# Side-chain preferences of a minibinder against a Flavobacterium DUF1795 protein

The starting design was a helical minibinder of 80 residues, modelled against a DUF1795 domain-containing protein from Flavobacterium. All structures and binding effects described here were computed, and none was measured.

Target sequence: MVQRLIMKRGFQLLLFLLVVTSMQSQSYLDEYDQLFVKEAKIINYHRPDNYFYIRPVSSYFEIYPTIQQSQCNISMINGDNQIMITVAMIPYPKGNTRAQKYLIATEDLNRPHEKWLSSEMDTRLSKLIYIDAPHIKKMNANRGYLYNLKVRKNLYLGIYPRCKKLIVYKDNVGRVEILFFYKYGQDDIVKQEIEKTWGMLKFK

Starting binder sequence: MSKEASMLFQVIKTLLRRMTPEQKEKFSKKLIKFMKKKGVEEEDIPEKIEVNVEYLYLLSRIFEDDLEEIAEIAYDTLME

Three binder helices met the target. Along helix 1, Met7, Val11 and Thr14 lay against a surface that included target Pro91, Ala99, Leu103 and Trp116, while Gln10 hydrogen-bonded to target Gln71 and Arg175. Helix 3 rested against target Tyr60 and Phe61. Helix 4 covered the target from Thr97 to Tyr102, with binder Glu72 and Asp76 both forming salt bridges to target Arg98.

Each mutant was compared with the parent sequence, meaning the best design up to that point.

## 1. R18K

The R18K mutation was predicted to strengthen binding greatly. In binder helix 1, Arg18 had hydrogen-bonded to target Tyr102 and Thr106 and formed a salt bridge with Glu107. Lysine kept the salt bridge and lay against Tyr102 and Glu107, without the hydrogen bonds. The binder also shifted, and its Met1 left target Gln71. These contacts did not explain so large a gain, although the slimmer lysine may have let the helix settle more comfortably. R18K was carried forward.

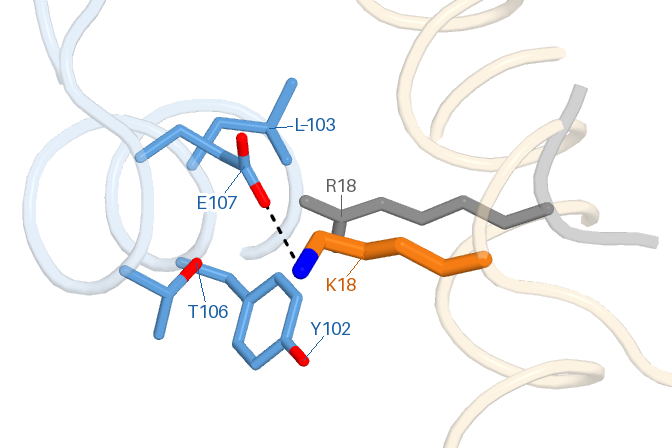
R18K, with the old side chain in gray, the new one in orange, and target Tyr102, Leu103, Thr106 and Glu107 in blue. Only one of the repeated predictions is pictured each time, with dashes for its possible hydrogen bonds; the text counts only contacts that most of the models share.

## 2. E68T

The E68T mutant was a poorer predicted binder than the parent sequence. Glu68, in binder helix 4, had rested against target Thr97, whereas threonine only grazed it, and the binder moved on the target. The short, branched side chain probably lacked the necessary reach. Glu68 was retained.

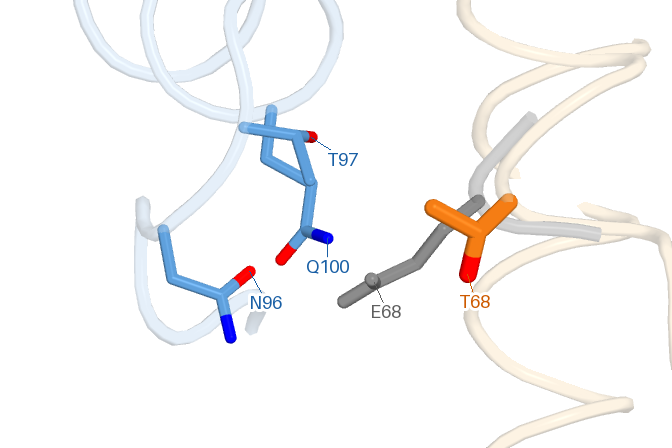
E68T beside target Asn96, Thr97 and Gln100.

## 3. K18L

K18L was computed to be unfavorable. Leucine still touched target Glu107, but lost the lysine's salt bridge to it and the contact with target Tyr102. The binder shifted, and its Thr14 also parted from Glu107. In this background, a positive charge beside the target carboxylate appeared useful, and Lys18 stayed.

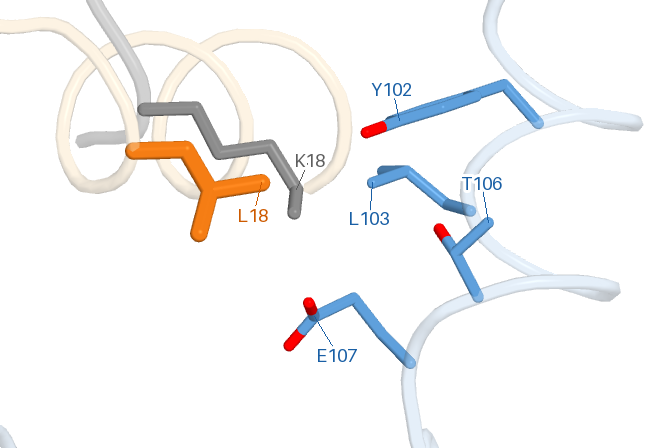
K18L with target Tyr102, Leu103, Thr106 and Glu107.

## 4. E68H

With E68H, the design was expected to be a weaker binder. The glutamate's contact with target Thr97 disappeared, and histidine found no lasting partner. A rigid ring thus did no more to replace glutamate than threonine had, suggesting that a flexible side chain able to reach Thr97 was valuable. The mutation was discarded.

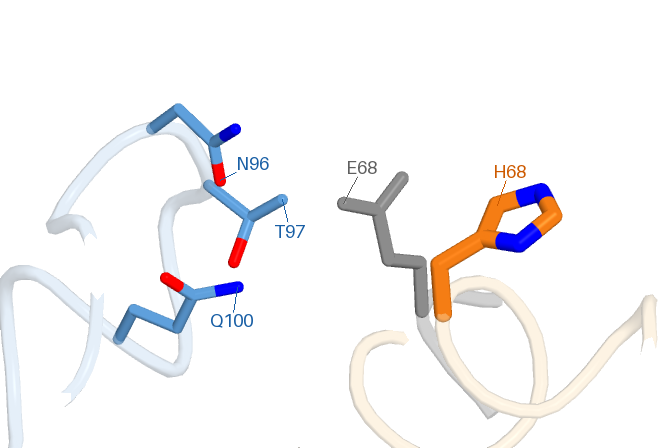
E68H near target Asn96, Thr97 and Gln100.

## 5. M79Q

M79Q left predicted binding essentially unchanged. Met79, at the end of binder helix 4, had lain against target Tyr102, which the more polar glutamine scarcely brushed. That contact seemed to contribute little, and the parent sequence was kept.

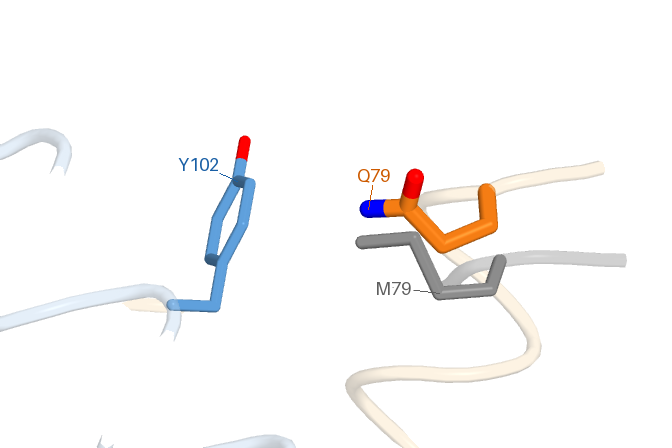
M79Q next to target Tyr102.

## 6. K3V

The K3V mutant was superior to the parent sequence by the score. Near the start of binder helix 1, Lys3 had touched target Glu39, Met89 and Pro91 and hydrogen-bonded to the Glu39 backbone. Valine sat among target Phe36, Glu39, Ala40 and Pro91, with a backbone hydrogen bond to Glu39. Despite the glutamate, this patch was largely nonpolar and plausibly suited a compact hydrophobic residue. Removing the charge may also have eased repulsion from target Lys41, which lay close in the starting model. K3V joined R18K in the parent sequence.

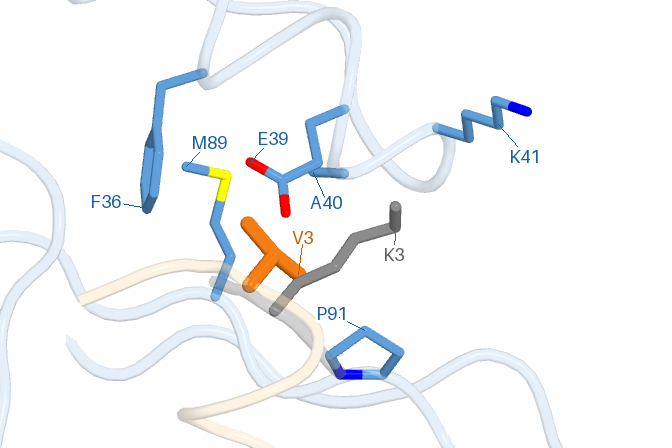
K3V among target Phe36, Glu39, Ala40, Lys41, Met89 and Pro91.

## 7. R61H

R61H was computed to be neutral. Arg61, in binder helix 3, had hydrogen-bonded to target Ser58, while histidine made only a glancing contact with target Glu62. The lost bond was apparently worth little, as is common where water can substitute for a polar partner. The mutation was not adopted.

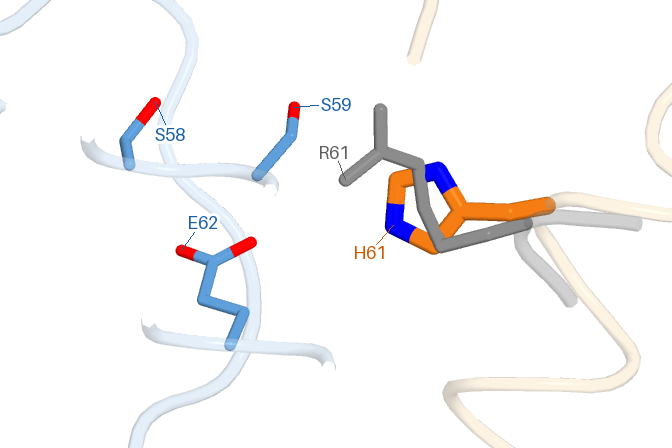
R61H with target Ser58, Ser59 and Glu62.

## 8. E54S

By the score, E54S was level with the parent sequence. Glu54 of binder helix 3 had formed a salt bridge with target Arg152, whereas serine only skimmed target Tyr60. The attraction of the ion pair may have been largely offset by the cost of stripping water from its charges. Glu54 remained.

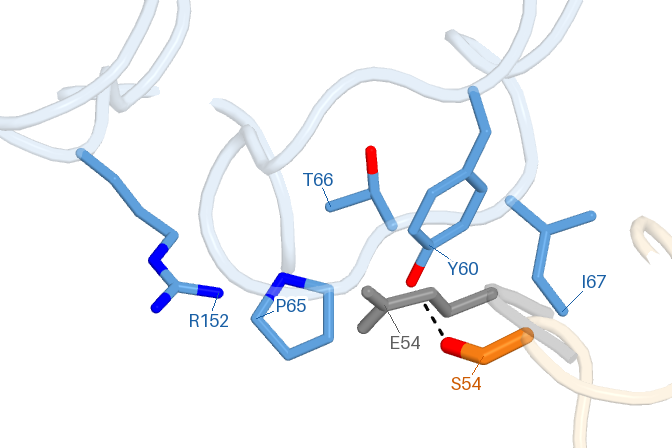
E54S near target Tyr60, Ile67 and Arg152.

## 9. S6N

The S6N mutant was expected to be a stronger binder. Ser6, in binder helix 1, had hydrogen-bonded to target Gln71. Asparagine bonded to the backbones of target Gln71 and Met89, and also to Asn73. Its amide, which reaches farther than a serine hydroxyl and offers separate donor and acceptor groups, seemed well suited to bridging these segments.

Elsewhere, binder Glu4 gained a salt bridge to target Lys94 and binder Val53 met target Ile67, while binder Gln10 lost its hydrogen bond to Gln71. The parent sequence became K3V+S6N+R18K.

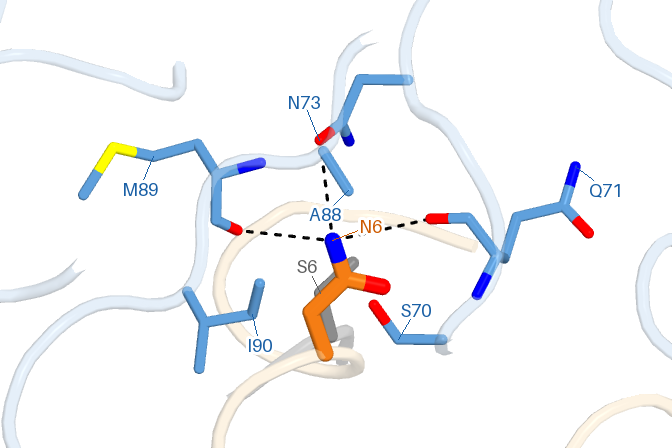
S6N among target Gln71, Asn73, Ala88, Met89 and Ile90.

## 10. R17K

R17K was predicted neither to strengthen nor to weaken binding. Arg17 of binder helix 1 had formed a salt bridge with target Glu107, hydrogen-bonded to His113, and lain against His113 and Trp116. Lysine kept only the Trp116 contact. However, binder Val3 regained contact with target Phe36, and binder Asn6 and Gln10 gained hydrogen bonds to target Gln71, which may have compensated. Arg17 was retained.

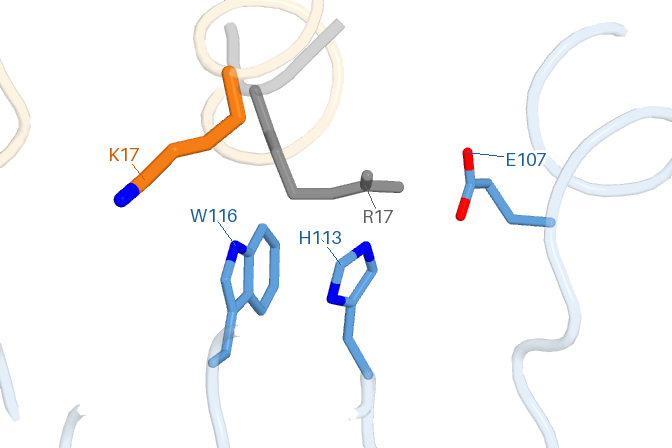
R17K beside target Glu107, His113 and Trp116.

## 11. R61T

The R61T mutant was about as good a predicted binder as the parent sequence. Arginine's hydrogen bond to the backbone of target Ser58 was lost, and threonine made no persistent contact. Together with R61H, this suggested that binder position 61 bore little of the interaction. The parent sequence stood.

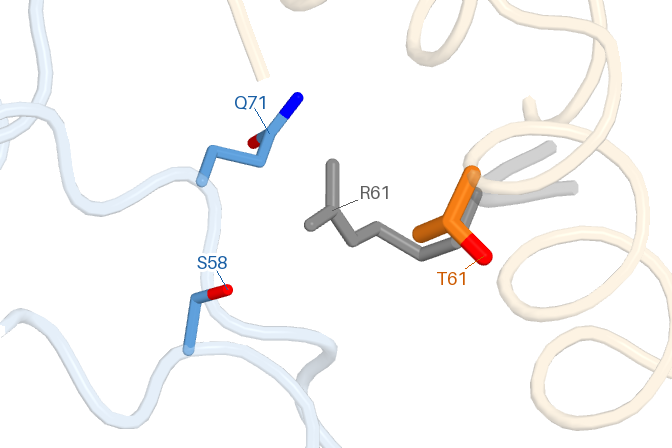
R61T with target Ser58 and Gln71.

## 12. K18L

Introduced into the parent sequence that now carried Val3 and Asn6, K18L was computed to be roughly neutral. Leucine again touched target Glu107 while giving up the salt bridge and the Tyr102 contact. Binder Thr14 also separated from target Glu107, and binder Leu15 from target Tyr102. The contacts did not reveal why similar losses had been costly earlier, but the value of the charge evidently varied with the surrounding sequence. Lys18 was kept.

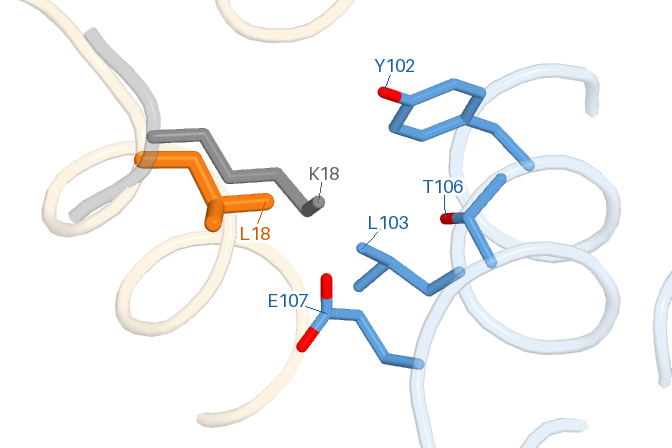
K18L alongside target Tyr102, Leu103, Thr106 and Glu107.

## 13. M79G

M79G made no appreciable difference to predicted binding. Glycine, having no side chain, lost the methionine's contact with target Tyr102 and formed no other stable one. As with M79Q, the loss was tolerated, perhaps because binder Tyr75 and Leu78 also covered that tyrosine. The mutation was not carried forward.

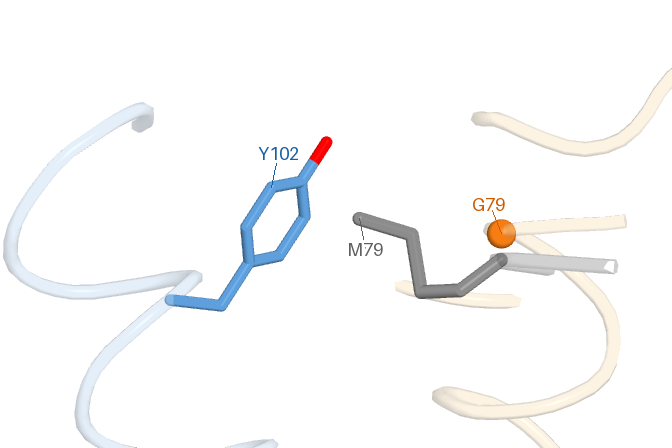
M79G beside target Tyr102.

## 14. Y57V

The Y57V mutant was expected to bind about as well as the parent sequence. Tyr57, in binder helix 3, had spread across target Tyr60, Phe61, Ser70 and Gln71 and hydrogen-bonded to Gln71. Valine reached only Ser70. The contacts did not explain why so much packing could be removed without penalty. Tyr57 stayed in place.

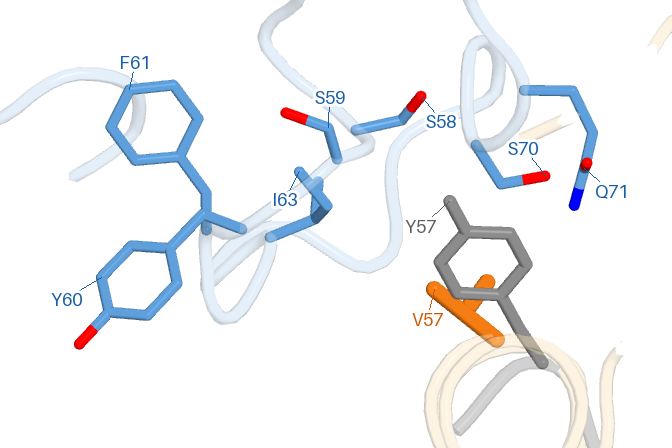
Y57V among target Tyr60, Phe61, Ser70 and Gln71.

## 15. E54D

E54D was neither superior nor inferior by the score. The shorter aspartate preserved the salt bridge to target Arg152 but lost the glutamate's contact with target Phe61. Since serine had also been tolerated, neither length nor charge seemed critical at binder position 54. The parent sequence was unchanged.

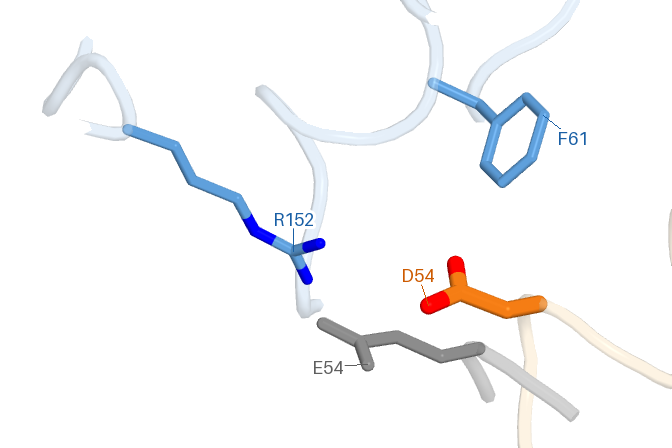
E54D with target Phe61 and Arg152.

## 16. N6E

N6E was predicted to weaken binding severely. Glutamate merely leaned on target Gln71, and the asparagine's hydrogen bonds to Gln71, Asn73 and Met89 vanished. Neighbouring binder residues also let go: Met1 of target Asn73, Val3 of target Met89, and Glu4 of target Lys94. A carboxylate cannot donate hydrogen bonds, as both serine and asparagine can, and this longer, charged side chain probably unsettled the start of helix 1. Asn6 was retained.

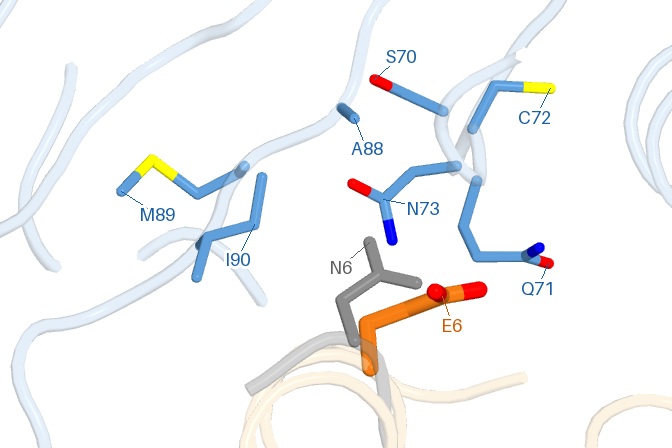
N6E among target Gln71, Cys72, Asn73, Met89 and Ile90.

## The resulting design and the target's preferences

The best design was K3V+S6N+R18K. It was a far better predicted binder than the starting design, and its interface was modelled with confidence.

Final binder sequence: MSVEANMLFQVIKTLLRKMTPEQKEKFSKKLIKFMKKKGVEEEDIPEKIEVNVEYLYLLSRIFEDDLEEIAEIAYDTLME

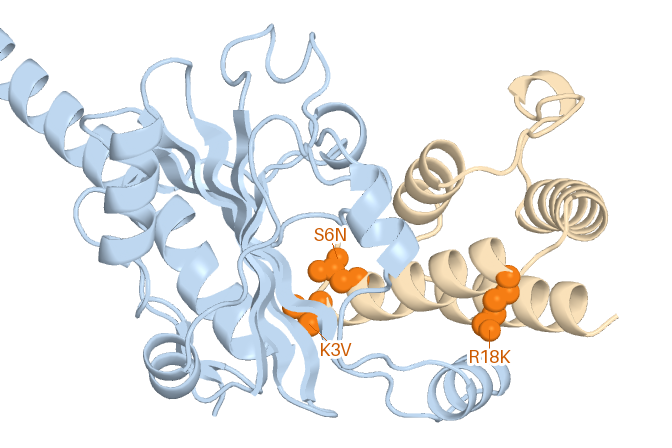
The whole final complex, with the target in pale blue, the binder in pale orange and the K3V+S6N+R18K side chains as orange spheres.

The predicted gains all lay in binder helix 1. The predictions favored a compact hydrophobic residue at position 3, against target Ala40 and Pro91, and a neutral amide at position 6, linking target Gln71, Asn73 and Met89. At position 18, beside target Glu107, they strongly preferred lysine to arginine, and leucine matched lysine in only one of two backgrounds. In helix 4, they favored keeping Glu68 against target Thr97.

Binder Met7, Gln10, Val11, Thr14, Glu72, Tyr75 and Asp76 contacted the target in both the starting and final models, but their importance was not tested by mutation. Positions 17, 54, 57, 61 and 79 tolerated the single substitutions tried, even when contacts were lost. The predictions argued against lysine at binder position 3, arginine at 18, threonine or histidine at 68 and, emphatically, glutamate at 6.